An arginine on a loop of the target stands out at this site, which also takes in a largely hydrophobic helical face and several histidines. The target is a type 11 methyltransferase from Actinomycetes, possibly a single domain of it, and the binder is a helical minibinder of 82 residues.

Target sequence: MKFDEVRDAYSSVAGLYIELFGTSGQVHAEDLEFIGGHLSVPSGTVLDLGCGPGQITGHLRSLGVDARGIDMVPEFIAHARAAHPAGDFQLGSMSNLDAADSSIAGILAWYSLIHLTPPDLDSVLAEFRRVLIPDGKLVVGFFDGDAFSAFDHKVITAYRWSVDGFAERLAQAGFTEVERRRRPTDGTHRPHAALAAQLR

Starting binder: SELEAAVDLLLMVYPPDMVAEMVRLARPAAEQDEPRVRRGGGPTAADRERDARLEAILGPDVFATFVQYRKVVVREVARERQ

Computed backbone of the complex, before any changes:
């Protein structure tokens, strides 16, 4: 299972990651607006899966959402709890969520699916489908590309997806696309893509 | 190494050419691939001017990330001297 490898890779560099990305407004304002627009209508719990240092979980909670962060990297959870003491952050894996069937109103997976092979992604999406209520919301962010491809990330292998390719995987897992956004490289940032979807 | 890990993290967000330039510009505090004429330990007027131009090009958010990466370079060089 590649999840242990991803956890171990990020644990080994967690301090650097937090130093480089964890203490600033590193989330693009358009992304926060997209995330909030789809997940800020709370009728239940929203899980931020792969929450890292916790800044997006914190943002959703400031909008009144019952948002809870989950990450498998202990150092990230420790940082998230220290940075957001009123927040709810738990060590856990998105491959086996500690949640009942049809109990979760929304899921955010923001750049937390980028290390999954397509079979592992399909498995994780099945788990998302299991825990989400009917019409539950899913928001994902990932590296935009012309097609699915692996690249040498050096923390561990990561993948690019075309937005159409990712949307097809979501559809196969039972999610209907609601909105997409793309932000091409401006010479500074990697191409970015986001999808908002709804379970059936 | 810590430097290699930091480069890998930057590649999650930035294009390879941008990361290569960040690495090149950060190395004055550790080691340079390109020659530099520099004396003393603190930032020179040229260093401050370069940083102002870089911030103007990169924008404040990316420049803040570069400054954090530069701190990693300095810390790693200090550790290697032990």
């Amino acid at each position: 299972m590649k999840f242990d490898e991803v956890r171990d890779a990020y644990s080994s560099v967690a301090g650097l990651y937090i130093e480089l990305f964890g203490t600033s407004g590193q989330v693009h304002a358009e992304d926060l607006e997209f995330i909030g627009g789809h997940l800020s209508v709370p009728s239940g719990t929203v899980l931020d899966l792969g929450c890292g240092p916790g800044q997006i979980t914190g943002h959703l909670r400031s909008l009144g959402v019952d948002a809870r962060g989950i990450d498998m990297v202990p150092e990230f959870i420790a940082h998230a709890r220290a940075a957001h003491p009123a927040g709810d952050f738990q060590l856990g894996s998105m491959s086996n969520l500690d949640a009942a069937d049809s109990s979760i109103a929304g899921i955010l997976a923001w750049y937390s699916l980028i290390h999954l092979t397509p079979p592992d992604l399909d498995s994780v999406l099945a788990e998302f489908r299991r825990v989400l209520i009917p019409d539950g919301k899913l928001v994902v962010g990932f590296f935009d590309g012309d097609a699915f491809s692996a690249f040498d990330h050096k923390v561990i292998t990561a993948y690019r997806w075309s937005v159409d390719g990712f949307a097809e995987r979501l559809a196969q897992a039972g999610f209907t696309e609601v909105e997409r956004r793309r932000r091409p490289t401006d010479g500074t940032h990697r191409p970015h893509a986001a999808l908002a979807a709804q379970l059936r | 190494s810590e430097l290699e890990a930091a480069v890998d993290l930057l590649l999650m967000v930035y294009p390879p050419d941008m990361v290569a330039e960040m690495v090149r510009l950060a190395r004055p505090a550790a080691e340079q691939d390109e020659p530099r004429v520099r004396r003393g330990g603190g930032p020179t007027a040229a260093d401050r001017e370069r940083d102002a131009r870089l911030e103007a090009i990169l924008g404040p958010d990316v420049f803040a990330t570069f400054v954090q990466y530069r701190k990693v370079v300095v810390r790693e060089v200090a550790r290697e001297r032990q």

Every structure and outcome here is computed at the interface, with nothing measured. Each candidate is made from, and compared with, the best design so far, called the parent. The first parent has no reliably predicted placement on the target.

Would A6Y with M12F hurt the binder's grip? Yes, the pair is predicted to weaken binding. Both mutations put aromatic rings on the binder's first helix, but neither parent nor candidate docks convincingly, so no contact explains the loss.

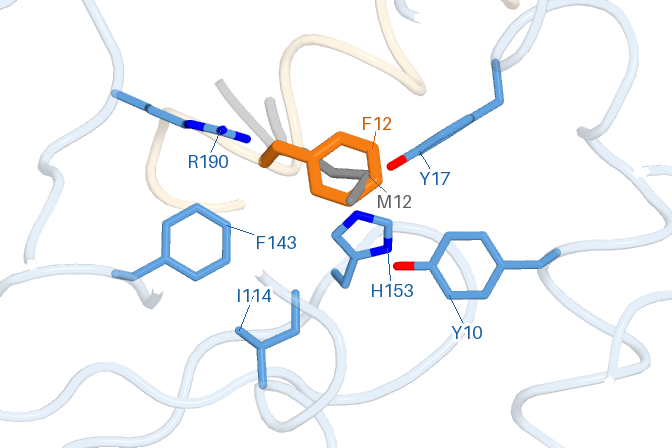
M12F near target Y10, Y17, H153 and R190, with the old side chain gray, the new one orange and target residues blue. Here and below, any dashes link polar atoms that lie close in one sampled model; the text goes by what most predictions agree on, which may be fewer bonds.

How does L9K with P15K rate as a modification? Most likely harmful, by the prediction. Lysines replace a leucine in the binder's first helix and a proline in the following loop. The placement remains too uncertain to show why this fares worse.

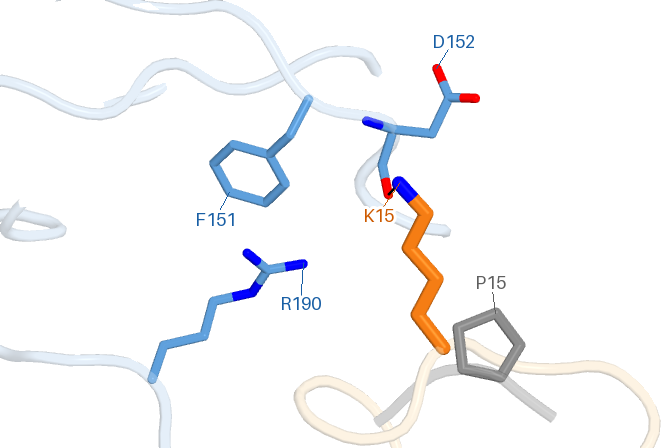
P15K near target F151, D152 and R190, with the old binder overlaid on the new pose.

Is A5E with M18L a gain or a loss? Seemingly a loss in computed binding. The binder's first helix acquires a negative charge and its second a branched side chain, with no dependable contacts to interpret.

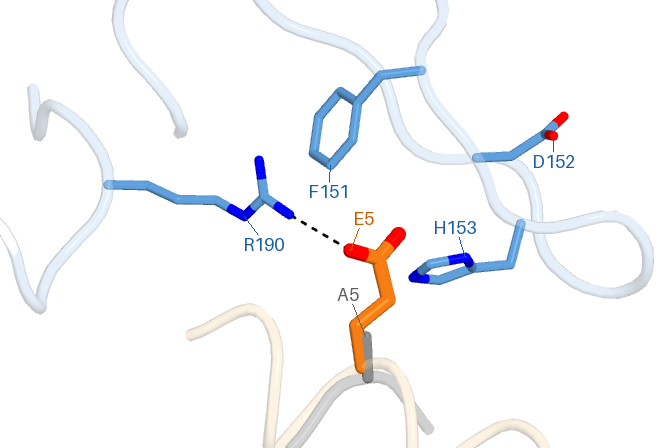
A5E near target F151, D152, H153 and R190, with the old binder overlaid on the new pose.

Would P16I loosen the binder's hold? Probably, though this prediction is less sure. Isoleucine replaces a rigid proline at the start of the binder's second helix, and the docking stays unresolved.

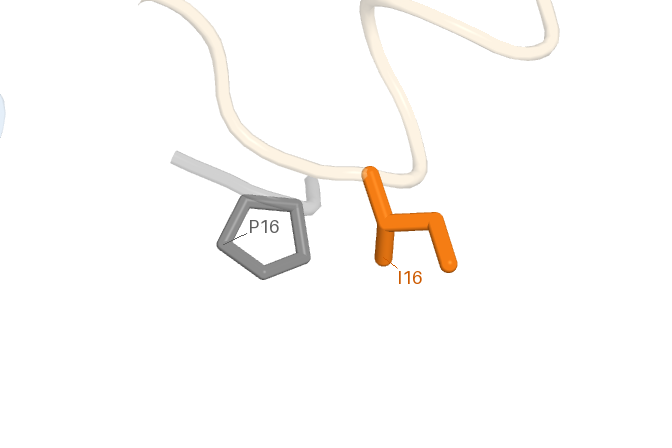
P16I, with the old binder overlaid on the new pose and no target residue close enough to draw.

How does A5Q with L11F rate? Harmful to predicted binding. A polar amide and an aromatic ring enter the binder's first helix without settling its placement, so the cause is unclear. The starting design remains the parent.

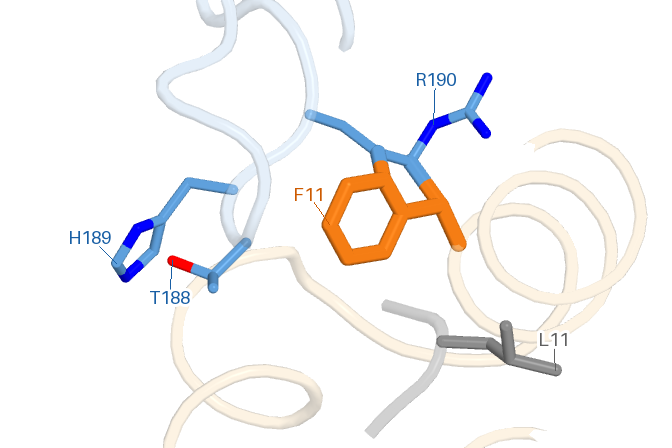
L11F near target T188, H189 and R190.

Is A5V with A6Y a gain or a loss? A predicted gain, and this candidate becomes the parent. The binder now has a credible placement: its V5 nestles against target A9, V13, V155 and I156, while its Y6 lies on target V13 and L16. Larger side chains plausibly cover this hydrophobic patch better than alanines, though neither mutation can take the credit alone.

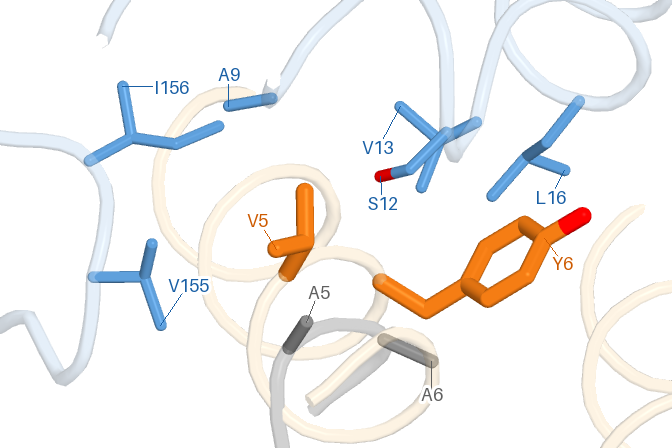
A5V and A6Y near target A9, V13, L16, V155 and I156, with the old binder overlaid on the new pose.

Would Y6R with D8N hurt the grip? Yes, predicted binding falls sharply. In the parent, binder Y6 covers target V13 and L16, and binder D8 touches target H153 and K154 while hydrogen bonding to the backbone of K154, V155 and I156. The candidate no longer docks reliably. Arginine may suit the hydrophobic patch poorly, or neutral asparagine may hold that backbone less well than aspartate.

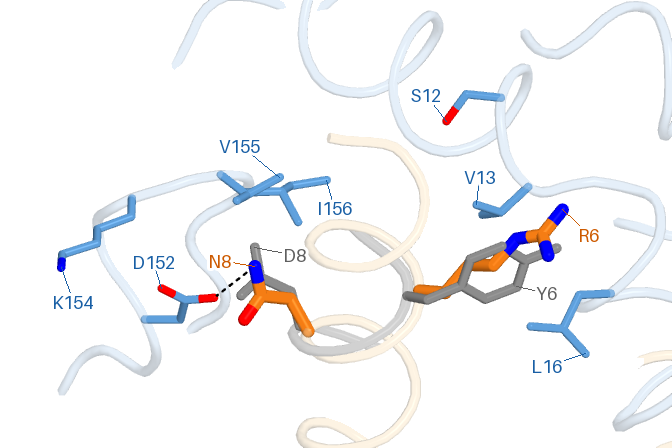
D8N and Y6R near target V13, L16, K154, V155 and I156.

How does V5I rate? Neutral, according to the model, so the parent stays. Isoleucine meets the same target residues as valine, A9, V13, V155 and I156, suggesting that its extra carbon finds little more to cover.

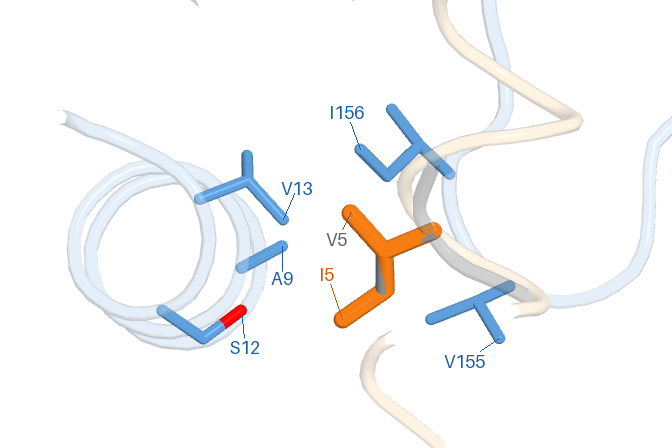
V5I near target A9, V13, V155 and I156.

Is T65V a gain or a loss? A large predicted gain, making this the new parent. In the binder's fourth helix, threonine touches target L20, whereas valine rests against target F21. Swapping a hydroxyl for a methyl plausibly suits these nonpolar neighbors.

The whole binder also shifts. Its V5 leaves target A9 and V155 and reaches L16, its Y6 gains contact and a hydrogen bond with target E19, and its E4 leaves target K154. The benefit may therefore extend beyond the mutated position.

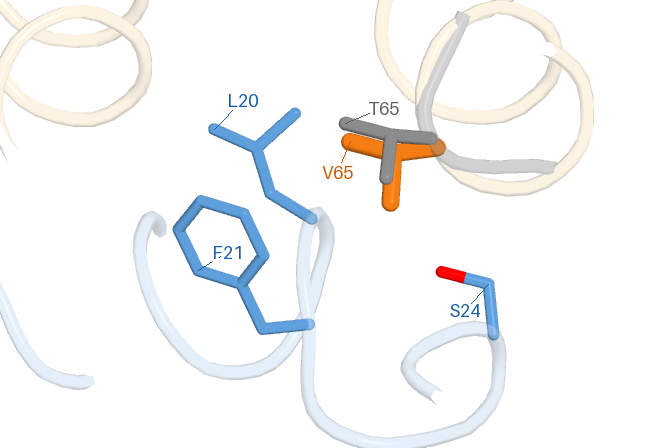
T65V near target L20, F21 and S24, with the old binder overlaid on the new pose.

Would Y6A with V72I weaken the hold? No, it is predicted to improve it, and both mutations carry forward. Binder Y6 covers target L16, E19 and L20 and hydrogen bonds to E19, while alanine only grazes the leucines. In the binder's fourth helix, V72 scarcely reaches target E19, but I72 lies against all three residues. Binder E2 also gains target L16, and binder Q68 gains target E19. The fourth helix appears to take over the surface that tyrosine vacates.

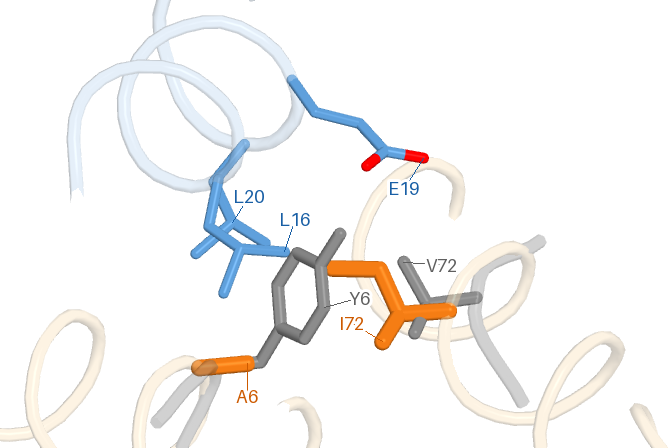
Y6A and V72I near target L16, E19 and L20.

How does A6L rate? Very harmful, by the prediction. Binder A6 just brushes target L16 and L20, and with leucine there the placement becomes unreliable. Tyrosine fits here in an earlier parent, so size alone is no explanation; perhaps binder I72 now leaves too little room.

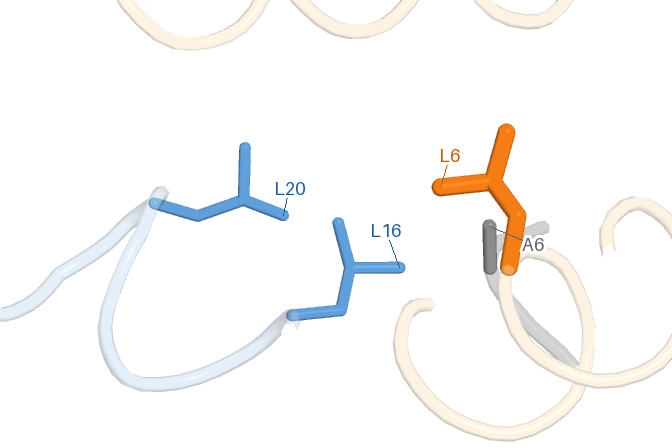
A6L near target L16 and L20.

Is A6V with M12E a gain or a loss? A heavy loss in modelled binding. Binder V6 makes fuller contact with target L16 and L20 than alanine does. Binder M12 lies against target H115 and H153, with its backbone hydrogen bonded to target R190; glutamate instead hydrogen bonds to target Y10 and H153 and touches Y111 and I114.

The binder shifts, and although its D8 bonds to the backbone of target K154 and its V65 reaches target L20, its V5 loses target L16 and its L9 loses target V13 and L16. That lost hydrophobic contact may outweigh the new bonds, with either mutation possibly responsible.

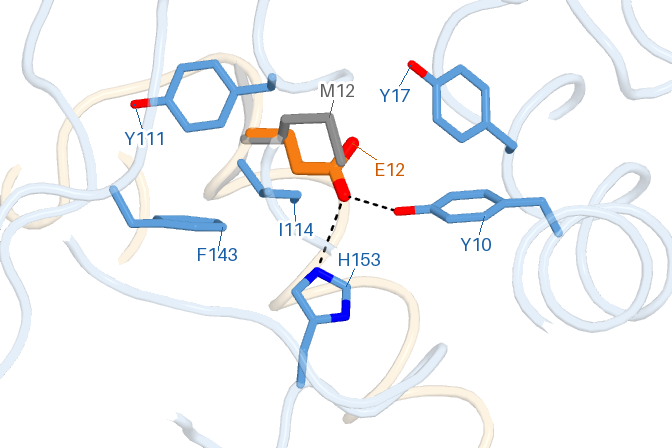
M12E near target Y10, Y111, I114 and H153, with the old binder overlaid on the new pose.

Would M12N with V62A hurt the grip? No, predicted binding holds steady, and the parent stays. Asparagine keeps target H153 and trades H115 and the R190 bond for contact with K154 and a hydrogen bond to its backbone. Binder position 62 gives up a faint touch on target T188, and binder P15 leaves target R190. The gains and losses apparently cancel.

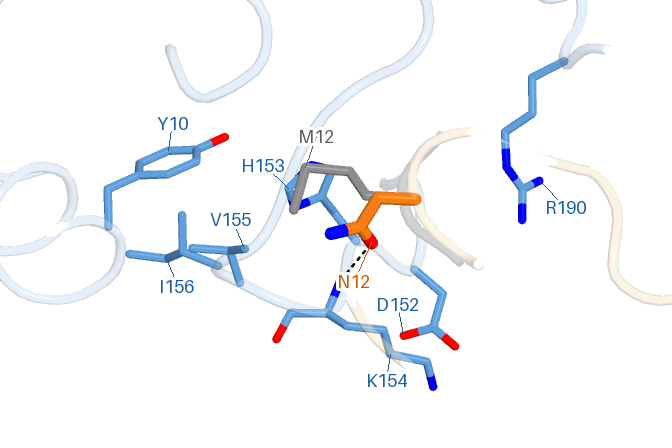
M12N near target H153, K154 and R190.

How does M12R with I72M rate? Harmful in the computed comparison. Binder R12 loses target H115, keeps H153 and the R190 bond, and hydrogen bonds to Y10 and Y17. Binder V13 adds a backbone bond with target R190, while binder M72 covers target L16, E19 and L20 as isoleucine does. These contacts do not explain the loss, though sheltering a charge or ordering a flexible methionine could carry a cost.

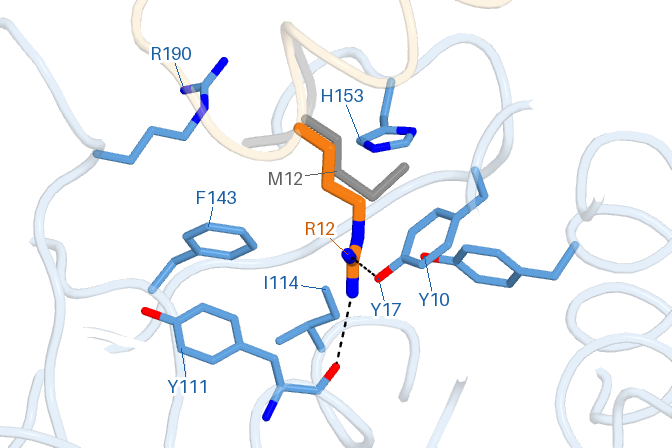
M12R near target Y10, Y17, H153 and R190.

Is K71M a gain or a loss? Seemingly a wash in predicted binding. At this position in the binder's fourth helix, both side chains only skim target E19, so the lysine's charge appears to contribute little.

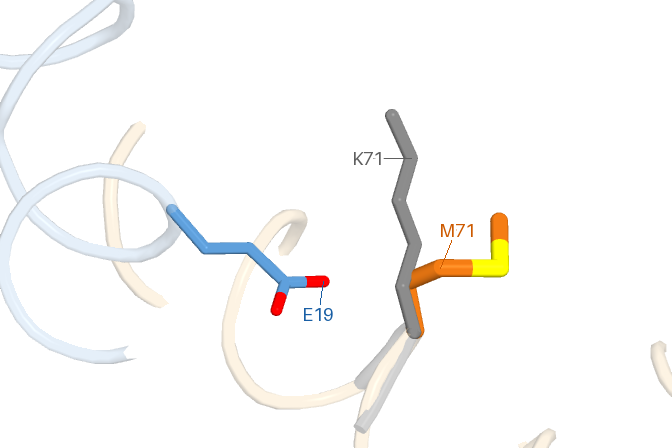
K71M near target E19.

Would K71N loosen the hold? No, binding is expected to stay level. Asparagine also just grazes target E19, consistent with a peripheral position. Binder M12 picks up target Y17 without evident benefit, and the parent keeps its lysine.

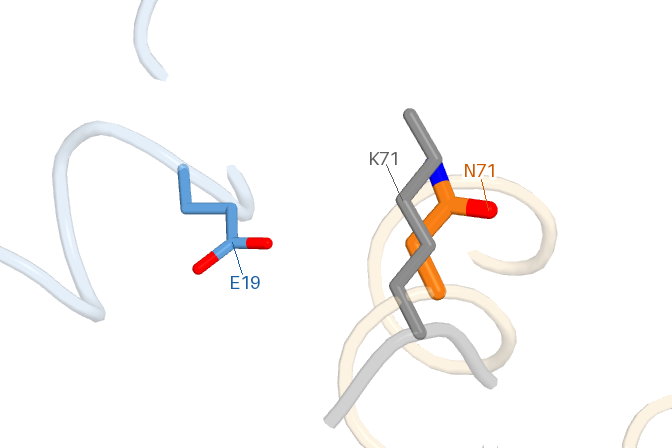
K71N near target E19.

How does L11H with Q68Y rate? Neutral, as predicted, so neither mutation is kept. Binder H11 retains leucine's backbone bond to target R190 and adds contact with K154. Binder Y68 keeps glutamine's contact with target L20 but exchanges E19 for S24. Meanwhile, binder L10 loses target F21 and binder M12 loses its R190 bond, which may offset the additions.

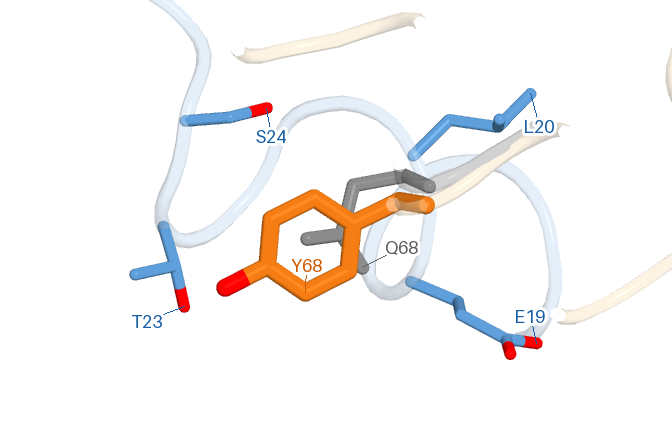
Q68Y near target E19, L20 and S24.

The best design overall comes from the Y6A with V72I candidate. It differs from the start by A5V, T65V and V72I, with position 6 back at alanine, and is predicted to bind far better, through a confidently modelled interface.

Final binder: SELEVAVDLLLMVYPPDMVAEMVRLARPAAEQDEPRVRRGGGPTAADRERDARLEAILGPDVFAVFVQYRKIVVREVARERQ

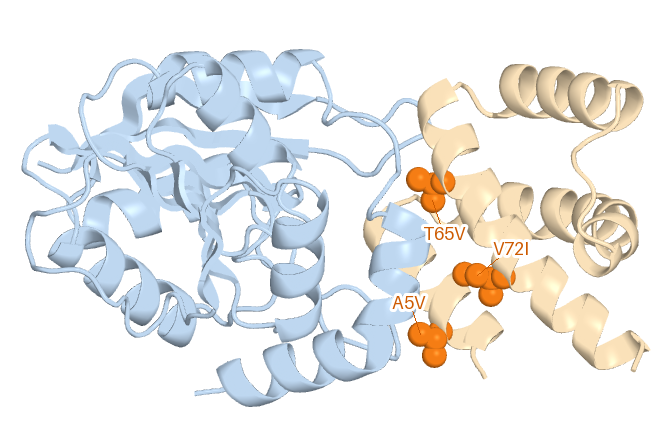
The final complex, with the target pale blue, the binder pale orange and side chains that differ from the start as orange spheres.

For this target, the predictions favor hydrophobic cover of the helical face formed by its V13, L16, Y17, L20 and F21. The binder supplies that with V5, L9, L10 and V13 from its first helix and V65 and I72 from its fourth. Valine in place of threonine at 65 is the clearest single gain, and isoleucine at 72 is favored alongside a small residue at 6.

At the target's loops, the modelled interface uses backbone hydrogen bonds from binder positions 11, 12 and 14 to target R190. Binder M12 rests against target H115 and H153, binder P15 against target T188, H189 and R190, and binder M18 against target T188. Along the polar edge, binder Q68 meets target E19 and L20, and binder R75 forms a salt bridge with E19, while binder position 71 tolerates varied side chains.

The predictions argue against enlarging binder position 6 once I72 is present and, less firmly because those mutations come paired with others, against a charge at binder position 12. They give no reason to trade hydrophobic cover for extra hydrogen bonds.